Researcher: The target is the mobilization protein MobC from an unclassified Pseudomonas, possibly just one domain of it: MPEIEKASDKMVQINAQVPLSQRELLNQKARAAEMNVSQFVSRLITESTVEVTPGISKQLQELNACLGRINSNLNMLAKHANTYRENADALLIHYQLGQIGGDVRSVAELSQAIHLLSRKRKPRSAKKPAKAQQVPA

The starting design is an 80-residue minibinder: DVLKELLSFLEYVKEQLKKIRELYDDAIKELEIVFEFDTPETREKLIKRLEEFIKFVRKQLKKFRKKIKEILEKIKEEEQ

Structure prediction before any mutation:
């Protein structure tokens, strides 16, 4: 148990300052959900996510690193392709394609992860605040 | 709007990944043929597919990395 101490669902107080309008909105939403504010906040903590801009920047940097690895493996693949014409082993080409294939999969996974992070920050349709859509311009 | 630009970029990546996978599969197909019939003709066809794949992916990687740098710079500017 590496945790300092696990408080097994012990009720504790948290302190935060928010604009008055947000506090009123919190109260309104809690009432609409037939919950007290503590229950509603607890539900939000459990069920929602917070958009983290450093997380997006870090994921973009990792994507860029993955693209760098693909570029390096493409250079090696080109070298093997040139050598193959004369005296290359097709297994070297197979190996390099395997490395590139793995990194292409990683690009897809990172791109999807960044996409999901971006959508949770501002869902296009259902989760927009009270603001009207951009379509009417 | 950095978010709009990011989402547009990710859709572009998704589209180009489809094309990259198509060219990858074409190269793998030719490689498999070479494993069964290694002739000058099959070798040259494999090399041609590899060159097409390499050329396309290099072009896309340049675009992807350039766009990532632009988006990262805009994110940094918005945090200031």
């Amino acid at each position: 148990m590496p945790e300092i101490e696990k408080a097994s669902d012990k009720m504790v107080q948290i302190n935060a300052q928010v604009p008055l309008s947000q506090r009123e909105l919190l109260n309104q939403k809690a009432r609409a959900a037939e919950m007290n504010v503590s229950q509603f906040v607890s539900r939000l903590i459990t069920e929602s996510t917070v958009e983290v801009t450093p997380g997006i920047s870090k994921q973009l940097q990792e994507l860029n690193a993955c693209l760098g690895r693909i570029n390096s493996n493409l250079n090696m693949l080109a070298k093997h392709a040139n050598t193959y014409r004369e005296n290359a082993d097709a297994l070297l080409i197979h190996y390099q394609l395997g490395q590139i294939g793995g990194d292409v999969r990683s690009v897809a996974e990172l791109s999807q992860a960044i996409h999901l992070l971006s959508r949770k920050r501002k869902p296009r349709s259902a989760k927009k605040p009270a603001k009207a859509q951009q379509v009417p311009a | 709007d950095v978010l709009k630009e990011l989402l547009s970029f990710l859709e572009y990546v998704k589209e180009q990944l489809k094309k990259i996978r198509e060219l990858y599969d074409d190269a793998i197909k030719e490689l498999e043929i070479v494993f069964e019939f290694d002739t000058p003709e099959t070798r040259e066809k494999l090399i041609k597919r590899l060159e097409e794949f390499i050329k396309f992916v290099r072009k896309q990687l340049k675009k992807f990395r350039k766009k990532i740098k632009e988006i990262l710079e805009k994110i940094k500017e918005e945090e200031q």

Where do they meet?

Modeller: The binder's two helices lie along a largely helical stretch of MobC, roughly Ile56 to Arg119, with a loop at Arg85 to Ala88. The structures here are models, so every effect on binding is a prediction. Mutations are always in the binder, and each mutant is compared with the template, the best design so far.

Researcher: What do Leu50Phe, Arg58Val and Phe64Met do? In helix 2, Leu50 rests against target Leu77, Ile93 and Leu97, Arg58 hydrogen-bonds to target Asn75, and Phe64 touches target Leu67.

Modeller: This mutant underperforms badly in silico. It has no reliable placement on MobC, so its contacts are unknown. Crowding at position 50 or the loss of a polar group at 58 could contribute.

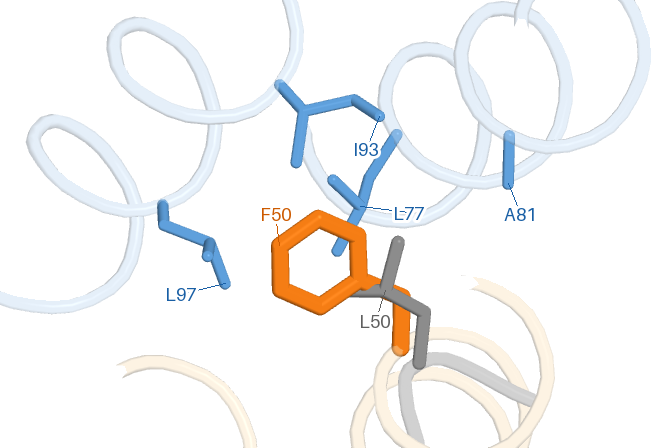
Leu50Phe, laid onto the template's pose near Leu77, Ile93 and Leu97, with the old side chain gray, the new one orange and target residues blue. In every panel, a dashed line is a polar contact in that particular model; the text follows the consensus of the predictions, so the two can differ.

Researcher: And Leu3Gln, Phe35Met and Val57Ala? Leu3 meets target Ser118 and Lys122, Phe35 covers target Ala90, Leu91 and His94, and Val57 touches target Leu74.

Modeller: They come out ahead in the prediction, and this becomes the template. Gln3 hydrogen-bonds to the target's Ser118 backbone, Met35 only brushes its old partners, and Ala57 keeps its contact. A polar group may suit the edge of the site, but no single mutation can be credited.

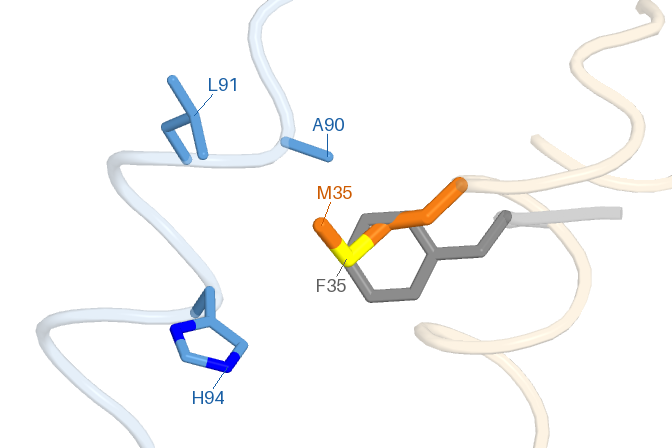
Phe35Met beside target Ala90, Leu91 and His94.

Researcher: What about Leu17Ala, Tyr24Phe and Phe53Met? In helix 1, Leu17 touches target Val107 and Ala108, while Tyr24 lies against target Leu97 and Gly101 and hydrogen-bonds to the Leu97 backbone. Helix 2's Phe53 contacts target Leu74, Leu77, Leu97 and Ile100.

Modeller: A large predicted loss. Ala17 hardly reaches the target, Phe24 stays in contact but lacks the bonding hydroxyl, and Met53 retains only target Leu97. Both thinner hydrophobic packing and the missing bond probably count.

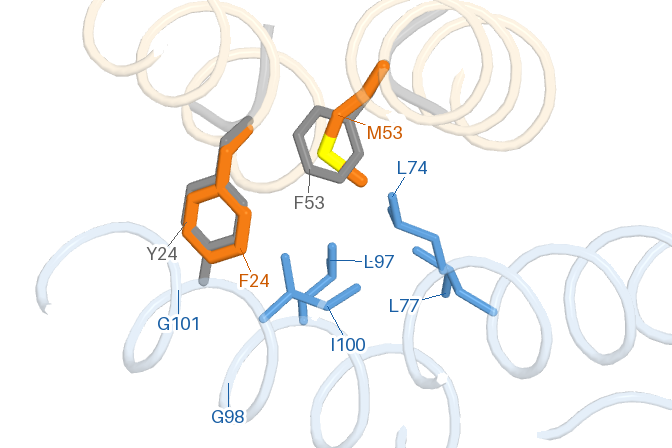
Tyr24Phe and Phe53Met among target Leu74, Leu77, Leu97, Ile100 and Gly101.

Researcher: How about Tyr24Thr, Glu44Asp and Glu79Asp? Tyr24 has that backbone bond, Glu44 forms a salt bridge with target Arg85, and Glu79 grazes target Ser57.

Modeller: The combination is expected to reduce affinity sharply. Asp44 keeps the bridge and Asp79 skims target Arg121. Thr24 seems too short, losing the bond and scarcely reaching target Leu97, which binder Phe53 also lets go.

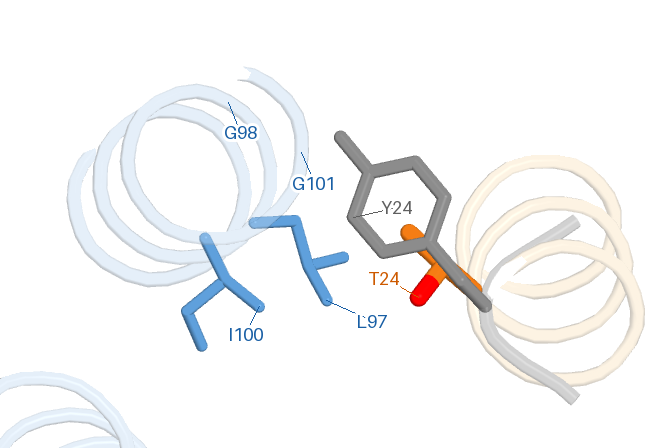
Tyr24Thr near target Leu97 and Gly101.

Researcher: Take Tyr24Asn, Glu78Arg and Glu79Asp. Tyr24 and Glu79 start as before, and Glu78 pairs with target Arg121.

Modeller: That mutant comes out behind in the prediction. Asn24 preserves the backbone bond but not the ring's packing, and neither Arg78 nor Asp79 holds a lasting contact. The bond alone may be insufficient, though the broken salt bridge is another suspect.

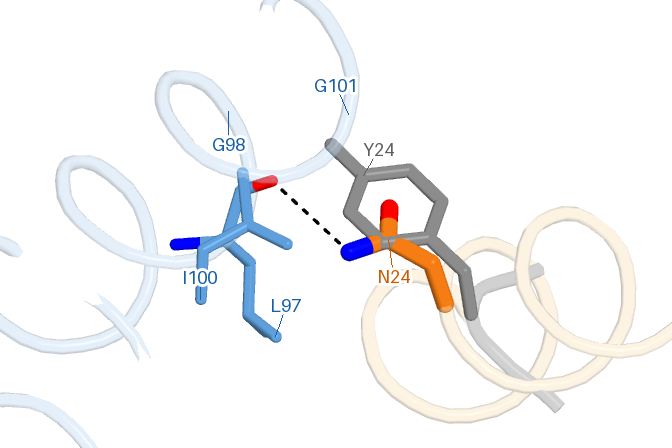
Tyr24Asn near target Leu97 and Gly101.

Researcher: What of Gln3Ile, Arg43Gln and Ala57Val? Gln3 bonds to the target's Ser118 backbone, Arg43 touches target Tyr84 and Ala88, and Ala57 meets target Leu74.

Modeller: The prediction is essentially unchanged, so the template stays. Ile3 trades the bond for nonpolar contact, Gln43 keeps target Tyr84, and Val57 keeps target Leu74. Neither Gln3 nor Ala57 looks essential.

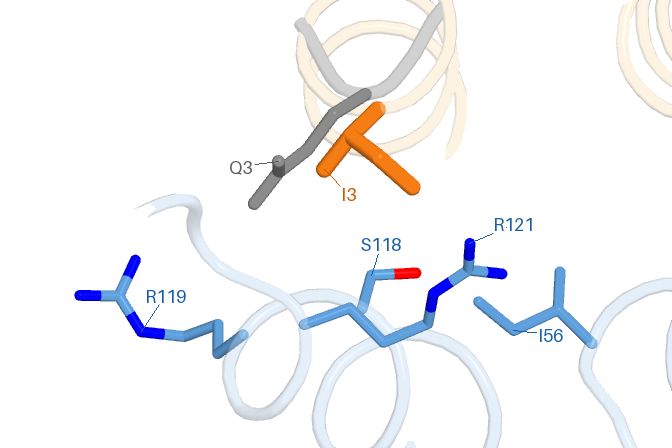
Gln3Ile beside target Ser118.

Researcher: And Leu50Val, Arg58Lys and Leu61Val? Leu50 sits among target Leu77, Ile93 and Leu97, Arg58 bonds to target Asn75, and Leu61 touches target Leu67, Ile70 and Asn71.

Modeller: This one draws level in silico. Val50 retains only target Leu77, and Val61 gives up target Asn71. Lys58 keeps the bond and adds contact with target Leu74. Modest trimming seems tolerable, and lysine offers similar reach and charge to arginine.

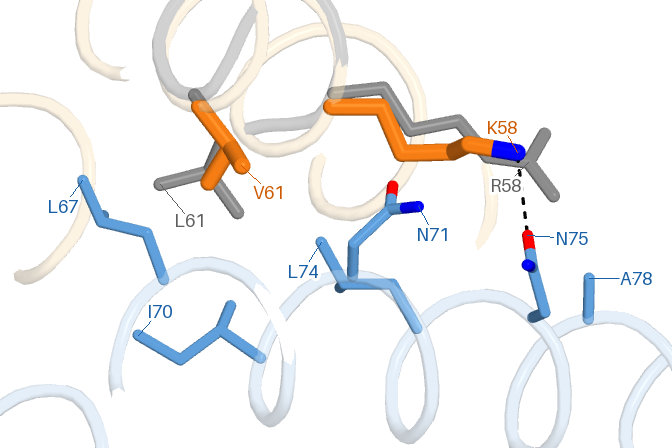
Leu61Val and Arg58Lys along target Leu67, Ile70, Asn71, Leu74 and Asn75.

Researcher: Consider Leu7Phe, Phe53Met and Ile75Tyr. Leu7 touches target His115, Phe53 fills its hydrophobic patch, and Ile75 skims target Ile56, Ser57 and Leu60.

Modeller: They underperform by a wide margin in silico. Phe7 extends to target Ser118 and Arg119, and Tyr75 leans on target Ile56, but Met53 again holds only target Leu97. Extra contact at the edge apparently cannot replace a central ring.

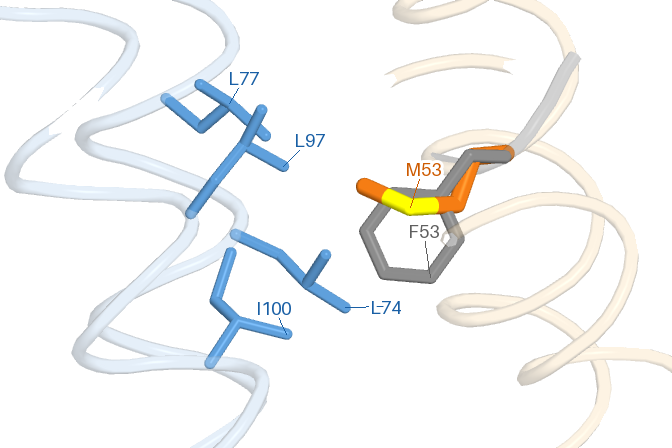
Phe53Met among target Leu74, Leu77, Leu97 and Ile100.

Researcher: What about Leu7Phe with Phe53Leu and Arg65Tyr? Leu7 and Phe53 start as before, while Arg65 bonds to target Asn64 and touches target Leu67.

Modeller: The predicted loss is again large. Phe7 spreads as it did, and Tyr65 bonds to the target backbone at Leu67 and Gly68, yet Leu53 only grazes target Leu77 and Leu97. Replacing Phe53 is the likely common cause, though Phe7 could share the blame.

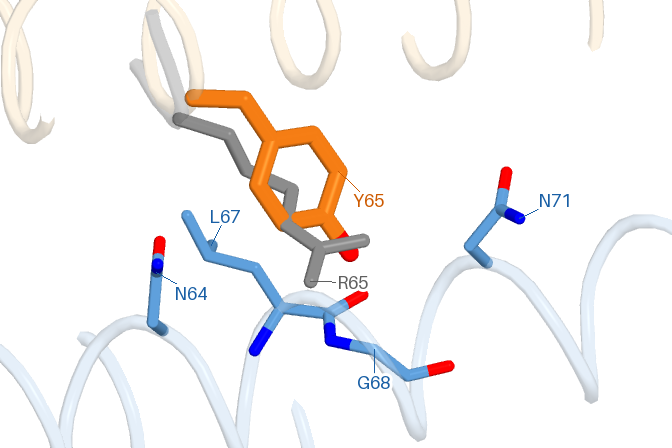
Arg65Tyr beside target Asn64, Leu67 and Gly68.

Researcher: How do Tyr24His, Leu31Ala and Leu61Val fare? Tyr24 bonds and packs around target Leu97 and Gly101, Leu31 touches target Ile93 and His94, and Leu61 spans target Leu67, Ile70 and Asn71.

Modeller: The mutant outperforms the template in silico and replaces it. His24 keeps both the backbone bond and the packing, Ala31 retains target His94, and Val61 retains target Leu67. Binder Ile20, Ala27 and Ile28 gain contacts, while Glu44 loses its bridge to target Arg85. Smaller side chains may let helix 1 settle closer, though the mutations' shares cannot be separated.

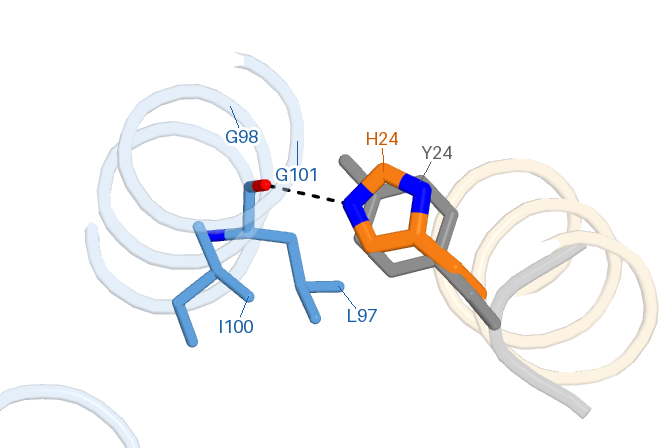
Tyr24His against target Leu97 and Gly101.

Researcher: And Leu10Ile, Val61Tyr and Ile68Met? Leu10 contacts target Ser111, Ile114 and His115, Val61 meets target Leu67, and Ile68 touches target Leu60, Leu63 and Asn64.

Modeller: They come out far behind in the prediction. Each keeps its partners, although binder His24 slips off target Gly101, so the contacts explain little. Tyrosine may be too bulky where leucine and valine both fit.

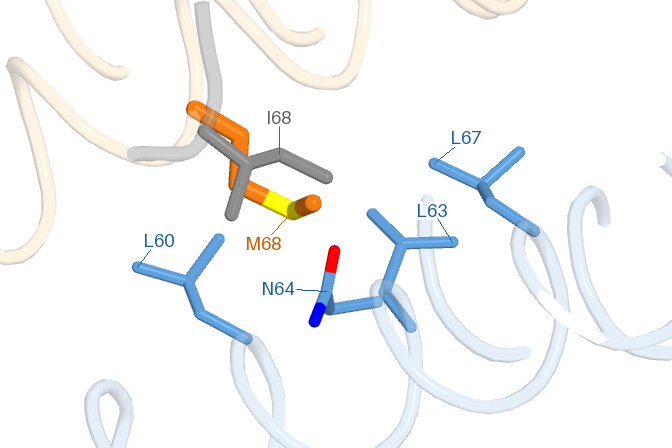
Ile68Met beside target Leu60, Leu63 and Asn64.

Researcher: What about Arg21Lys, Val34Ala and Leu72Ser? Arg21 skims target Val104, Arg105 and Ala108, Val34 touches target Ala90, and Leu72 covers target Ser57, Leu60 and Gln61.

Modeller: No appreciable change is predicted. Lys21 has no persistent partner, while Ala34 and Ser72 just brush target Ala90 and Leu60, respectively. These peripheral contacts probably contribute little.

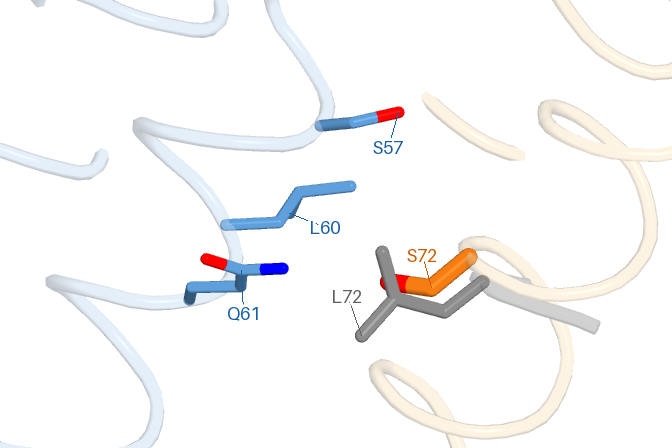
Leu72Ser near target Ser57, Leu60 and Gln61.

Researcher: Take Ala31Ile, Ile47Phe and Glu51Asp. Ala31 touches target His94, Ile47 lies against target Arg85, and Glu51 forms a salt bridge with that arginine.

Modeller: The mutant ties with the template in silico. Ile31 adds target Ala90, Ile93 and Leu97, Phe47 adds target Ala81, Ala88 and Ile93, and Asp51 keeps the bridge. Binder Ile28 and Glu32 lose target His94, however, which may cancel the benefit.

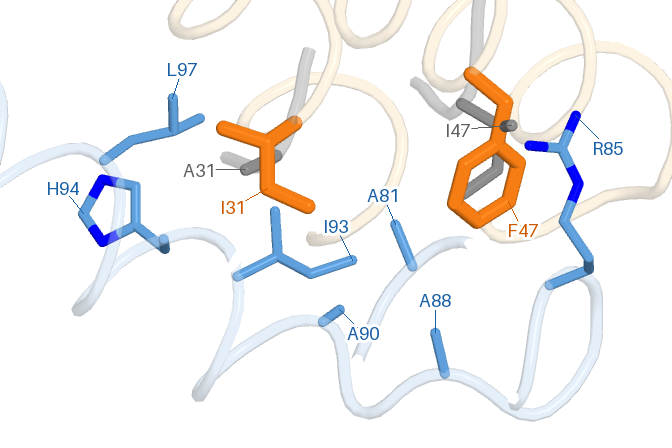
Ile47Phe and Ala31Ile around target Ala81, Arg85, Ile93 and His94.

Researcher: How about Ile47Leu, Leu50Pro and Glu79Arg? Ile47 rests on target Arg85, Leu50 on target Leu77, Ile93 and Leu97, and Glu79 grazes target Ser57.

Modeller: These are expected to reduce affinity. Leu47 and Arg79 make only glancing contacts, and Pro50 makes none that last. Proline lacks the backbone NH a helix relies on, so it may distort helix 2 as well as vacate the patch.

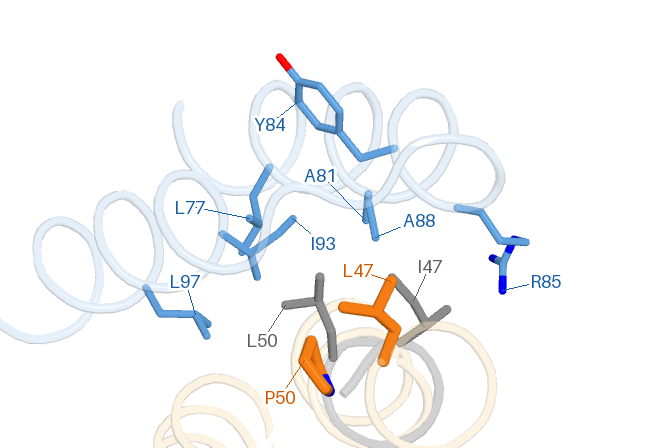
Ile47Leu and Leu50Pro near target Leu77, Arg85, Ile93 and Leu97.

Researcher: And Glu11Ala, Arg21Ile and Glu32Asn? Glu11 hydrogen-bonds to target His115, Arg21 skims the area around target Val104, and Glu32 both touches and bonds to target His94.

Modeller: Predicted affinity holds about steady. Ala11 loses the bond, Ile21 settles against target Val104, and Asn32 keeps its bond. Either the bond from position 11 matters little or the new packing offsets it.

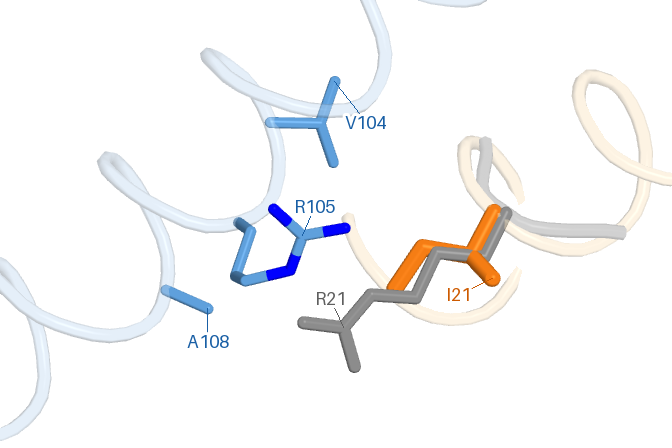
Arg21Ile beside target Val104, Arg105 and Ala108.

Researcher: What of Glu11Gln, Ile20Val and Leu72Gln? Glu11 bonds to target His115, Ile20 touches target Val104, and Leu72 covers target Ser57, Leu60 and Gln61.

Modeller: They come out about even in the prediction. Gln11 disengages, Val20 keeps its partner, and Gln72 holds only target Leu60. This again suggests that positions 11 and 72 are permissive.

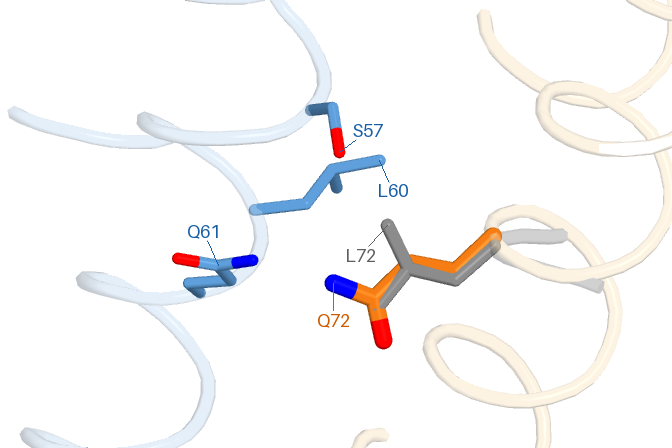
Leu72Gln near target Ser57, Leu60 and Gln61.

Researcher: And Leu10Arg, Glu11Asp and Ile28Ser? Leu10 contacts target Ser111, Ile114 and His115, Glu11 bonds to that histidine, and Ile28 touches target His94 and Leu97.

Modeller: There is neither a predicted gain nor a loss to speak of. Asp11 drops the bond and Ser28 hardly reaches its partners, but Arg10 lies against target His115 and hydrogen-bonds to it, perhaps compensating.

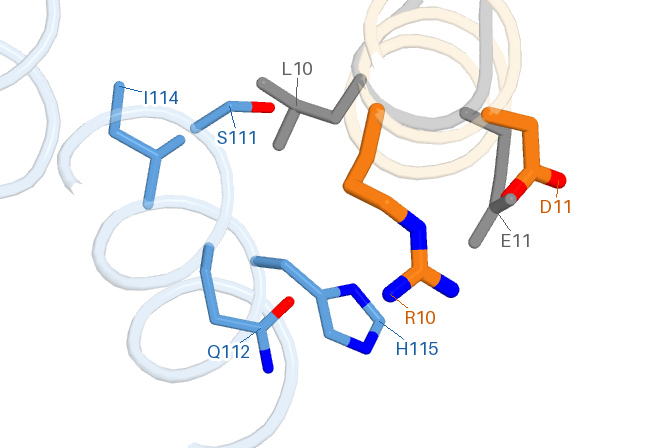
Leu10Arg and Glu11Asp near target Ser111, Ile114 and His115.

Researcher: Which design is best overall?

Modeller: The template carrying Leu3Gln, Phe35Met and Val57Ala, followed by Tyr24His, Leu31Ala and Leu61Val. It far outperforms the starting design in silico, with a confidently predicted interface. Its sequence is: DVQKELLSFLEYVKEQLKKIRELHDDAIKEAEIVMEFDTPETREKLIKRLEEFIKFARKQVKKFRKKIKEILEKIKEEEQ

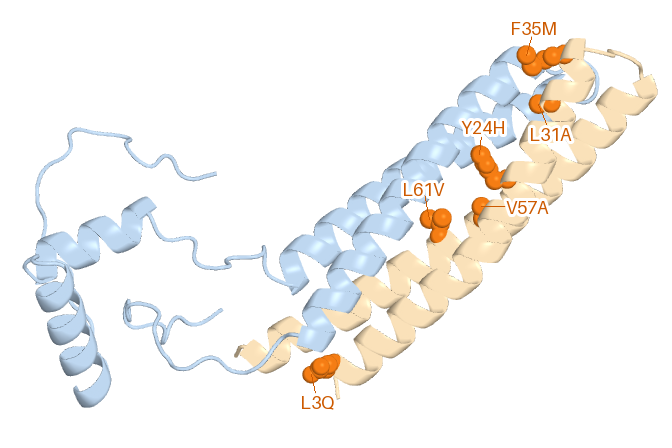
The final complex, with MobC pale blue, the binder pale orange and side chains that differ from the start as orange spheres.

Researcher: So what does MobC want from a binder?

Modeller: Mutations came in groups, so the lessons are inferences. The predictions favor a hydrophobic center, with binder Phe53 against target Leu74, Leu97 and Ile100. Beside it, binder position 50 suits leucine or valine, and position 24 suits a ring that both packs and hydrogen-bonds to the target's Leu97 backbone: histidine in the best design, or tyrosine.

They also favor keeping a modest aliphatic side chain at binder position 61, with Leu17 and Ile68 extending the nonpolar face. Arginine or lysine at binder position 58 reaches target Asn75, and an acid at 51 pairs with target Arg85. Binder positions 3, 11, 21, 34 and 72 appear forgiving.

The predictions argue against methionine or leucine at binder position 53 and against losing either the ring or the hydrogen bond at 24. On thinner evidence, they disfavor phenylalanine or proline at 50 and tyrosine at 61. Extra contacts at the rim are not expected to rescue a weakened center.